Mutations in an antibody Fv modelled against a Luteibacter pilin

The site on the major type 1 subunit fimbrin (pilin) of Luteibacter posed a problem of mixed charge. An aspartate-rich loop lay alongside strands bearing arginines, with only scattered nonpolar side chains among them. A binder had to accommodate both signs of charge and compensate for the water it displaced from these polar groups. All structures and outcomes described here came from computation, and none was measured experimentally.

Target sequence: MKISTITLAIAITLGATSFTAGAADLDGTINFTGSLTTSTCLIEGKPPGQNLAKKDVDLGGVPIGKLATAGATAGDRGFSITIGGSGDTGCEDGKLARVGFDTSSPLLDTTTGRLNVDAGGATGVQIEVANQDDDKAIHMFTERSHPVVIANHTAVIPLIARYHSLGNPVAGTANSRIGFNVTFD

Starting Fv, heavy and light variable domains: VH: QVHLVQSGSELKKPGASVKVSCKASGYDFTLYSMKWVRQAPGQGLEWMGWIKTASGLPAYAQGFTGRFVFSLDTSVDTAFLEISSLKTEDTGIYYCATVTFKYENPEDNDLTREEVWGRGTLVTVSS VL: QSVLTQPPSASGTPGQSVNISCSGSSSNIGDDYVYWYQQLPGTAPKLLIYRTNIRASGVPDRFSGSKSDTSASLAISGLRSEDEADYYCATSDDYFDPNLFGGGTKLTVL

Predicted structure:
Amino acid sequence: MKISTITLAIAITLGATSFTAGAADLDGTINFTGSLTTSTCLIEGKPPGQNLAKKDVDLGGVPIGKLATAGATAGDRGFSITIGGSGDTGCEDGKLARVGFDTSSPLLDTTTGRLNVDAGGATGVQIEVANQDDDKAIHMFTERSHPVVIANHTAVIPLIARYHSLGNPVAGTANSRIGFNVTFD
Amino acid sequence: QVHLVQSGSELKKPGASVKVSCKASGYDFTLYSMKWVRQAPGQGLEWMGWIKTASGLPAYAQGFTGRFVFSLDTSVDTAFLEISSLKTEDTGIYYCATVTFKYENPEDNDLTREEVWGRGTLVTVSS
Amino acid sequence: QSVLTQPPSASGTPGQSVNISCSGSSSNIGDDYVYWYQQLPGTAPKLLIYRTNIRASGVPDRFSGSKSDTSASLAISGLRSEDEADYYCATSDDYFDPNLFGGGTKLTVL
Repeated sequence: MKISTITLAIAITLGATSFTAGAADLDGTINFTGSLTTSTCLIEGKPPGQNLAKKDVDLGGVPIGKLATAGATAGDRGFSITIGGSGDTGCEDGKLARVGFDTSSPLLDTTTGRLNVDAGGATGVQIEVANQDDDKAIHMFTERSHPVVIANHTAVIPLIARYHSLGNPVAGTANSRIGFNVTFD
Repeated sequence: QVHLVQSGSELKKPGASVKVSCKASGYDFTLYSMKWVRQAPGQGLEWMGWIKTASGLPAYAQGFTGRFVFSLDTSVDTAFLEISSLKTEDTGIYYCATVTFKYENPEDNDLTREEVWGRGTLVTVSS
Repeated sequence: QSVLTQPPSASGTPGQSVNISCSGSSSNIGDDYVYWYQQLPGTAPKLLIYRTNIRASGVPDRFSGSKSDTSASLAISGLRSEDEADYYCATSDDYFDPNLFGGGTKLTVL
């Protein structure tokens, strides 16, 4: 695993440089990046508005028999999205923070509000995200998380991820992803 | 251990008010919502609504949007149900309940769901 | 006006199996998880089954839950006299979609 660190770096470098070839006789590319945002709160310790925040949730392995019937759930894992921080004075106390989800995400099932997993792995399962405060599932296409009040320049929005069976599951890898944002009232 | 301790029985006349308390212990009160349930004598269970302890925002079931008020005192981890302008039809047992999560293995963030109910508070409204 | 309908009573003899039904609609049972509660005489309700088919901690495996379309079922196998109680189905709770309880089923163990 760690032995392939150089191999991984080489693969990333080769992939990035091969996409920049354009019309003949270009000398290089100048990249401009930036954002304009209405919020000053850090999101997972990163500036908002540039998709910089990453949250990894490891659901672990679950025996497939726990997911045998449609509607069965298993593999509950707690995680949270942290907004602001004690030194983030621009993150105003008293506002209500919510996590919203990217409704155009390719793995989002817009009917169920859950995530499909990557092709080539497990089938017959989805990933569900729920509010930790009452165990209510979030329909990621139509809803946002429950709100948390910003206090001491910080809000922590607690969530749960779990497997949800569609019935007749087939074992395999169960990786997924979705973009998120934080909204304020 | 998670506990919900409710205030004692109340005997009231029509037109009075009552305030039922539900004191939580054994968990972080502001992480989990509090629910209220009514059971009239010889009748089934009836959701009255809930209050989100993280935000203080209440939600009331249909039929409980008038004389019923949920509130919190987070300094003593206590939820309250106040019923004003009591009617004889308000006679019943009033329960508080919460759902909590316990980490079985903190390193894995593996959660176990527990649901806890108070023992109930009997409110009797009679002339 | 969402309604969860349960039979008002059910009965069985020790050792038998019984099913308690809960009928609803696409907007409650069809879309949401189902919960089952046991209420012994003079006590607070106790959660038996959550998210349709998961037994709560300490609940014997002779209790099981399922749903199909707009109907849910609590199955109790190997009936015992201590199973004599009221049983309620419920849908999941939400800030904007309040809980529903069924009317309850009184189980008698003869």

Binder residues carry the prefix H: (heavy chain) or L: (light chain), and residues without a prefix belong to the target. Numbering is sequential along each chain and follows no antibody scheme. Each trial modified the running best, initially the starting Fv, and was compared with it.

Trial 1. H:Phe101Leu altered a CDR-H3 residue whose ring rested against Gln132, Asp135 and Ile160. Computationally, the binder carrying this mutation bound very unfavorably compared with the running best, and it was not kept. The variant could not be placed reliably on the target, so its contacts were unknown. Leucine is hydrophobic but smaller and branched, and it may have failed to reproduce the broad, flat surface of the ring.

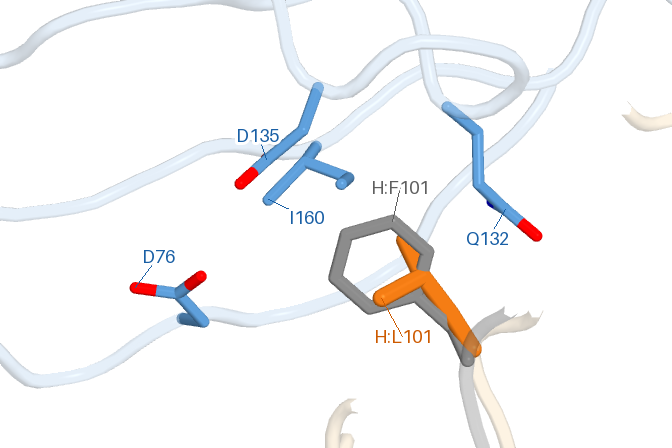
H:Phe101Leu is shown near Asp76, Gln132, Asp135 and Ile160, with the old side chain in gray, the new one in orange and target residues in blue. The close-ups each come from a single predicted structure, whose polar contacts are dashed; a bond that most other predictions lack is treated as absent in the text.

Trial 2. H:Leu31Met + L:Tyr33Lys changed CDR-H1 and CDR-L1 together. H:Leu31 only grazed Asp133, whereas L:Tyr33 lay against Thr73, Glu128 and His164 and hydrogen-bonded to the latter two. The takeaway for this pair was that predicted binding deteriorated, and both mutations were dropped. No dependable model of the complex emerged. Lysine could in principle pair with Glu128, but its flexible chain offers neither a ring nor a hydroxyl. The tyrosine's more extensive contacts made its loss the likelier cause, although neither mutation was tested alone.

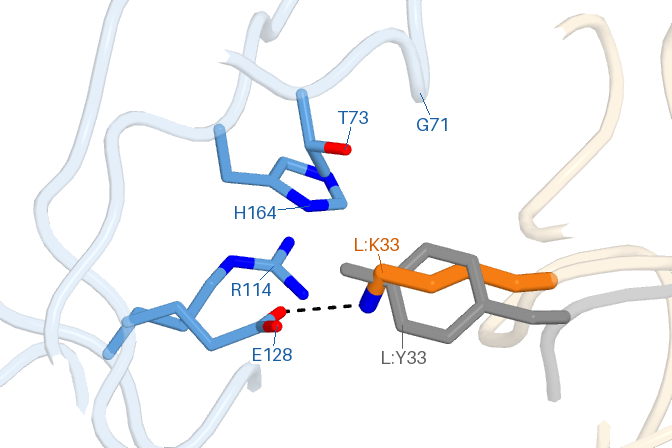
L:Tyr33Lys is shown with Gly71, Thr73, Arg114, Glu128 and His164.

Trial 3. H:Ser33Thr + H:Phe101Thr introduced threonine at a CDR-H1 position that shared a backbone hydrogen bond with Asp133, and at the ring contacting Gln132, Asp135 and Ile160. For this variant, predicted binding to the target deteriorated sharply, and the starting Fv was retained. The binding mode was left unresolved. A small polar residue at H:101 would cover little of Ile160, in keeping with trial 1, but a contribution from H:Ser33Thr could not be excluded.

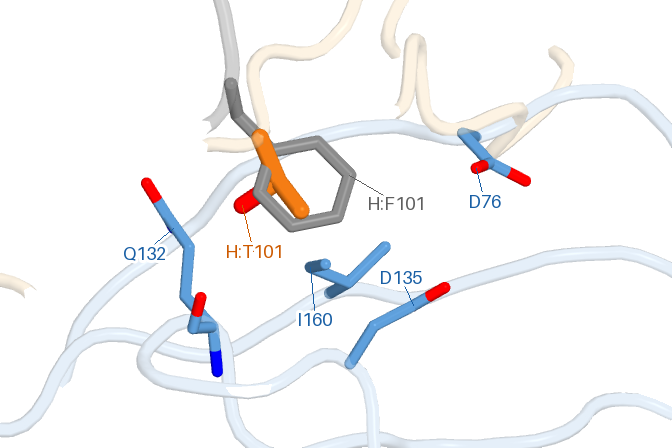
H:Phe101Thr is shown with Asp76, Gln132, Asp135 and Ile160, the variant being superimposed on the earlier design's pose.

Trial 4. H:Phe101Pro replaced the same aromatic contact with Gln132, Asp135 and Ile160, this time as a single mutation. Computationally, the binder carrying it bound far less favorably than the running best, and it was set aside. Its position on the target was uncertain. Proline has little reach, lacks a backbone NH and restricts the main chain, so it may have both vacated the ring's space and distorted CDR-H3.

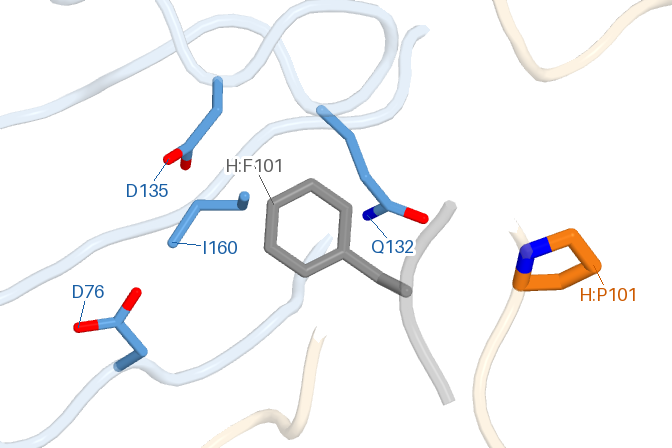
H:Phe101Pro is shown with Asp76, Gln132, Asp135 and Ile160.

Trial 5. H:Asp110Leu removed a CDR-H3 carboxylate that formed a salt bridge with Arg77. The takeaway was that predicted binding improved, and the variant became the running best. H:Leu110 settled against Gly75 and Arg77, while nearby H:Asp108 came into contact with Arg77 and took over the salt bridge. H:Leu111 also gained a backbone hydrogen bond with Asp76. Arginine has an aliphatic stem as well as a charged tip, and the loop probably benefited from supplying a nonpolar neighbor while still pairing the charge.

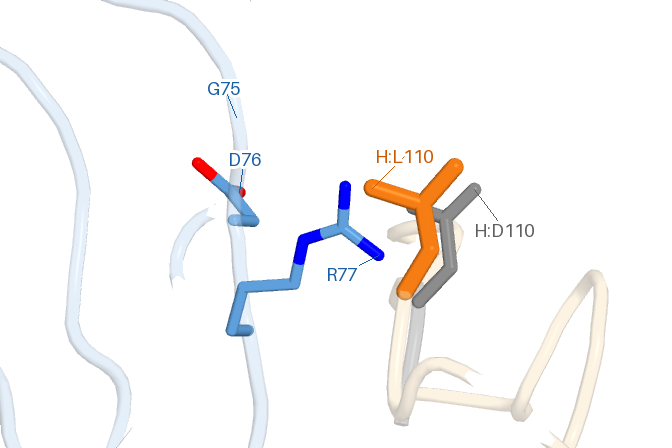
H:Asp110Leu is shown with Gly75, Asp76 and Arg77.

Trial 6. H:Phe101Arg put a long cationic side chain in place of the ring that met Gln132, Asp135 and Ile160. For this variant, binding to the target was predicted to deteriorate greatly, and the phenylalanine stayed. No trustworthy pose was obtained. Although Asp135 was a possible charge partner, arginine is costly to desolvate, and the target's Arg162 lay nearby. Taken with leucine, threonine and proline, the result suggested that this position depended on the size and shape of a nonpolar aromatic ring.

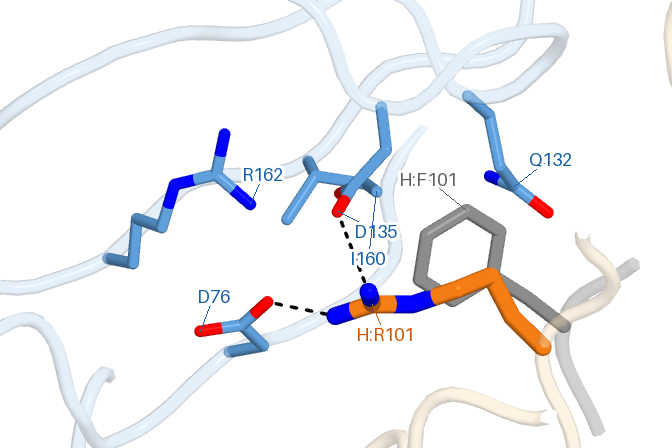
H:Phe101Arg is shown with Asp76, Gln132, Asp135, Ile160 and Arg162.

Trial 7. L:Arg51Gln neutralized a CDR-L2 residue that formed salt bridges with Asp76 and Asp135 and a hydrogen bond with Thr73. It also lay against Arg162, despite their like charges. Computationally, the binder carrying this mutation bound much less favorably than the running best, and it was discarded. The modelling did not settle on a reliable complex. Glutamine can donate hydrogen bonds but cannot form salt bridges, and any relief of repulsion from Arg162 was apparently outweighed by the loss of pairing with the aspartates.

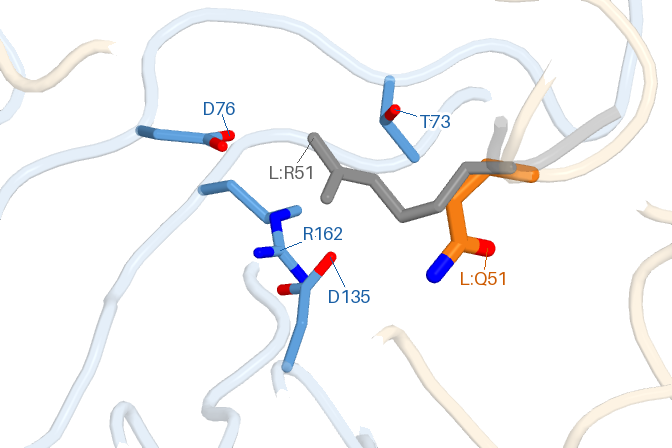
L:Arg51Gln is shown with Thr73, Asp76, Asp135 and Arg162, the variant being overlaid on the earlier design's pose.

Trial 8. L:Arg51His placed an imidazole where the arginine had linked Thr73, Asp76 and Asp135 beside Arg162. The takeaway was a large deterioration in predicted binding, so the arginine was retained. The bound arrangement was again indeterminate. Histidine, like glutamine, is shorter than arginine, and it is mostly uncharged at neutral pH. Both replacements pointed to a need for a positive group with enough reach to span the acidic side chains.

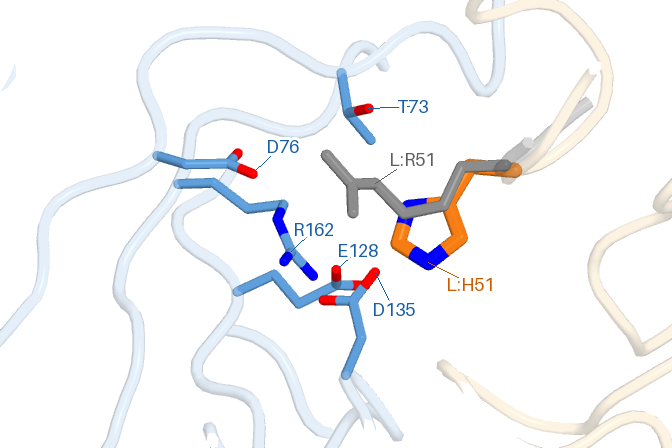
L:Arg51His is shown with Thr73, Asp76, Glu128, Asp135 and Arg162, the variant being superimposed on the earlier design's pose.

Trial 9. H:Pro58Thr changed a CDR-H2 residue that had no persistent contact with the target. For this variant, predicted binding improved, and the mutation was carried forward alongside H:Asp110Leu. The threonine likewise made no lasting contact, so the contacts did not explain the gain. Removing the proline may have allowed the loop to adjust, but this remained conjecture.

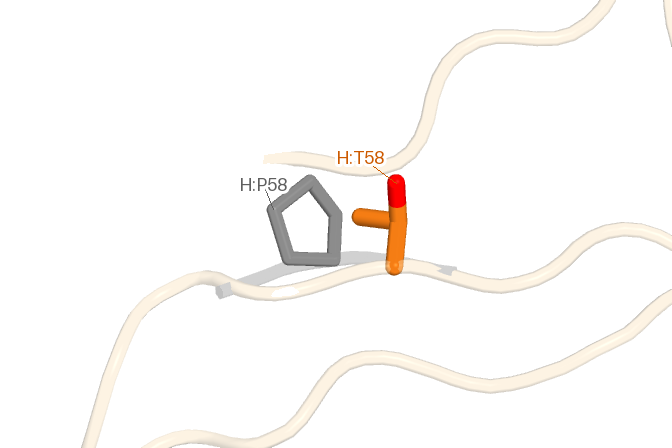
H:Pro58Thr is shown, with no target residue close enough to be drawn.

Trial 10. H:Ser33Val replaced a CDR-H1 serine that, in the running best, hydrogen-bonded to Asp133 through its side chain as well as its backbone. Computationally, the binder carrying this mutation bound unfavorably compared with the running best, and it was not adopted. Valine preserved the backbone bond and pressed against Asp133 and Asp134, but had no hydroxyl to offer. H:Lys52 gained contact with Pro147 and lost its salt bridge with Asp134. A branched, nonpolar group probably suited this acidic loop poorly, crowding the carboxylates and disturbing their pairing with the lysine.

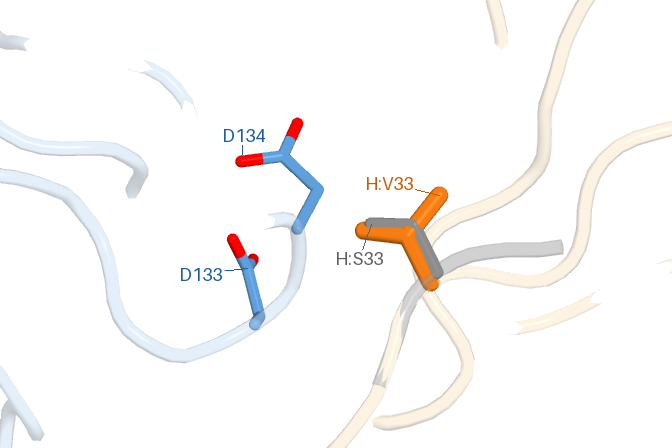
H:Ser33Val is shown with Asp133 and Asp134.

Trial 11. L:Tyr33Phe + L:Ser92Pro removed the hydroxyl from the tyrosine that contacted Thr73 and hydrogen-bonded to Glu128 and His164, and changed a CDR-L3 serine that by then only brushed Lys136. The takeaway was that predicted binding deteriorated severely, and neither mutation was kept. L:Phe33 still rested on Thr73 and His164, but the hydrogen bonds and the Glu128 contact were gone. L:Pro92 did not engage the target consistently. The result suggested that the tyrosine hydroxyl mattered, consistent with trial 2, although the proline could also have strained CDR-L3.

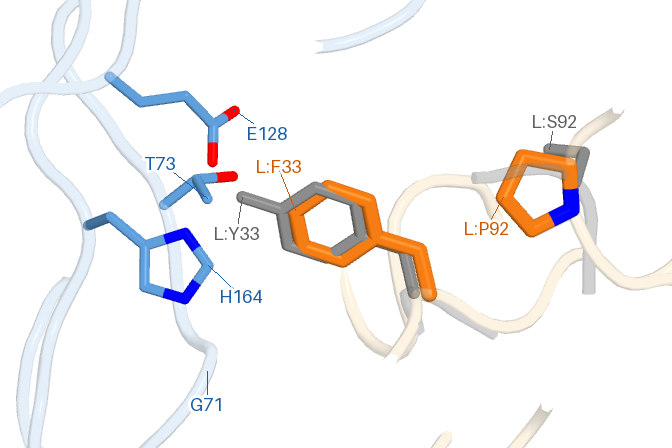
The L:Tyr33Phe + L:Ser92Pro variant is shown with Gly71, Thr73, Glu128 and His164.

Trial 12. H:Leu111Tyr enlarged a CDR-H3 residue that nestled among Arg77, Gly78, Gln132 and Ile160 and made a backbone hydrogen bond with Asp76. For this variant, binding to the target was predicted to deteriorate markedly, and the running best was unchanged. No credible pose was found. Leucine appeared to fill a confined, partly nonpolar space beside Gly78 and Ile160, for which a longer, rigid ring with a polar tip was probably ill suited.

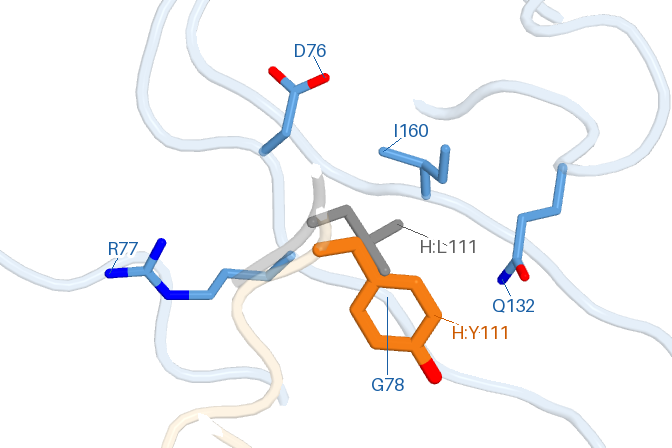
H:Leu111Tyr is shown with Asp76, Arg77, Gly78, Gln132 and Ile160.

Trial 13. H:Leu111Asn + L:Asp94Asn exchanged that same leucine, seated against Arg77, Gly78, Gln132 and Ile160, for an amide, and neutralized a CDR-L3 aspartate in marginal contact with Lys136. Computationally, the binder carrying the pair bound very unfavorably compared with the running best, and both were rejected. The variant's placement was too uncertain to assign contacts. Asparagine is branched like leucine but polar, so together with trial 12 this hinted that H:111 needed both modest size and nonpolar character. Weaker attraction to Lys136 may also have contributed.

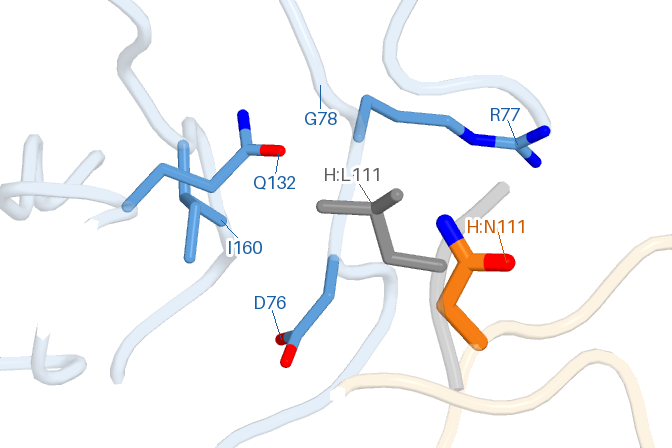
H:Leu111Asn is shown with Asp76, Arg77, Gly78, Gln132 and Ile160, the variant being overlaid on the earlier design's pose.

Trial 14. H:Thr53Pro + L:Ser92Trp changed a CDR-H2 threonine with no regular target contact and the CDR-L3 serine at the fringe of Lys136. The takeaway was a large improvement in predicted binding, and the variant became the running best. L:Trp92 lay against Asp134 and Lys136, while H:Pro53 made no sustained contact itself. H:Ala54 gained a backbone hydrogen bond with Val149, and H:Tyr32 a hydrogen bond with Gln132. The side-chain hydrogen bond from H:Ser33 to Asp133 was lost, as was one between H:Lys52 and His146. The indole plausibly added surface against the lysine, and the proline may have positioned the neighboring backbone for Val149. Neither mutation was isolated, so the gain could be credited only to the pair.

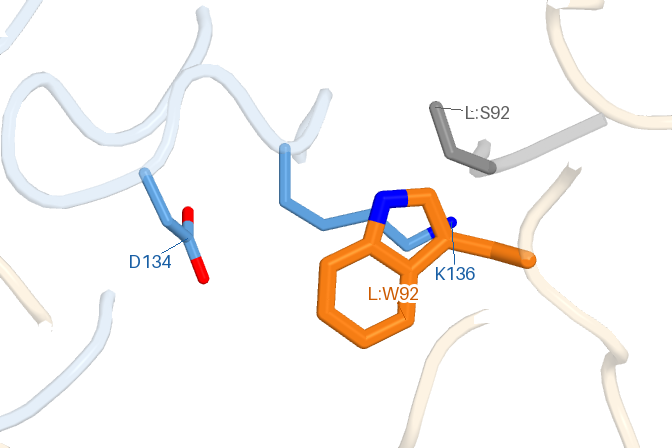
L:Ser92Trp is shown with Asp134 and Lys136.

Trial 15. H:Ala54Ser added a hydroxyl to the CDR-H2 residue whose backbone hydrogen-bonded to Val149. For this variant, predicted binding persisted essentially unchanged, and the alanine was kept. Serine maintained the same bond and added no further contact. Because the interaction ran through the main chain, either small side chain could apparently support it.

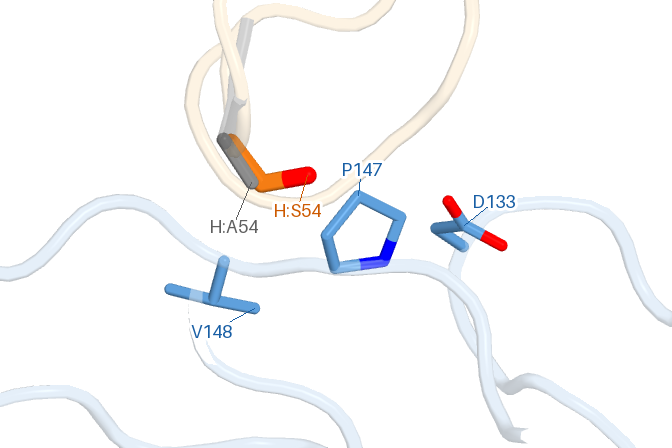
H:Ala54Ser is shown with Asp133, Pro147 and Val148.

The best design overall was that of trial 14, which carried H:Thr53Pro + H:Pro58Thr + H:Asp110Leu + L:Ser92Trp. It was predicted to bind far better than the starting Fv, and its interface was modelled with confidence.

Final Fv sequence: VH: QVHLVQSGSELKKPGASVKVSCKASGYDFTLYSMKWVRQAPGQGLEWMGWIKPASGLTAYAQGFTGRFVFSLDTSVDTAFLEISSLKTEDTGIYYCATVTFKYENPEDNLLTREEVWGRGTLVTVSS VL: QSVLTQPPSASGTPGQSVNISCSGSSSNIGDDYVYWYQQLPGTAPKLLIYRTNIRASGVPDRFSGSKSDTSASLAISGLRSEDEADYYCATWDDYFDPNLFGGGTKLTVL

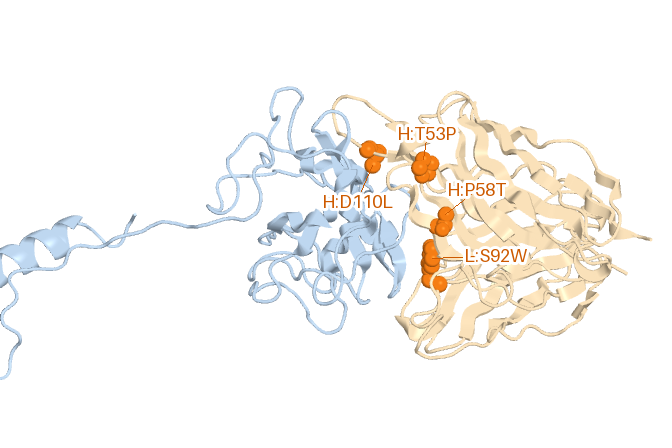
The whole final complex is shown with the target in pale blue, the binder in pale orange and the side chains that differ from the start as orange spheres.

Overall, the predictions favored a nonpolar center surrounded by well-matched polar groups. At the center, they preferred the aromatic ring of H:Phe101 and the compact aliphatic chain of H:Leu111, both against Ile160. Around it, they favored the long, positive L:Arg51 between Asp76 and Asp135, and leucine at H:110 beside Arg77, with H:Asp108 supplying the countercharge. With less certainty, because the mutations came in pairs, they supported a hydroxyl-bearing ring at L:33 for Glu128 and His164, and tryptophan at L:92 against Asp134 and Lys136 together with proline at H:53. Threonine was preferred to proline at H:58, for reasons that remained unclear.

The final model also paired H:Lys52 with Asp133 and Asp134, H:Arg113 with Asp135, and L:Asp32 with Lys136, though these positions were not varied. Backbone hydrogen bonds tied the heavy chain to Asp76, Gly78, Asp133 and Val149, and at H:54 alanine and serine served about equally. The predictions argued against nonaromatic replacements at H:101, bulky or polar residues at H:111, shorter neutral residues at L:51, and a branched nonpolar side chain in place of H:Ser33 beside the acidic loop.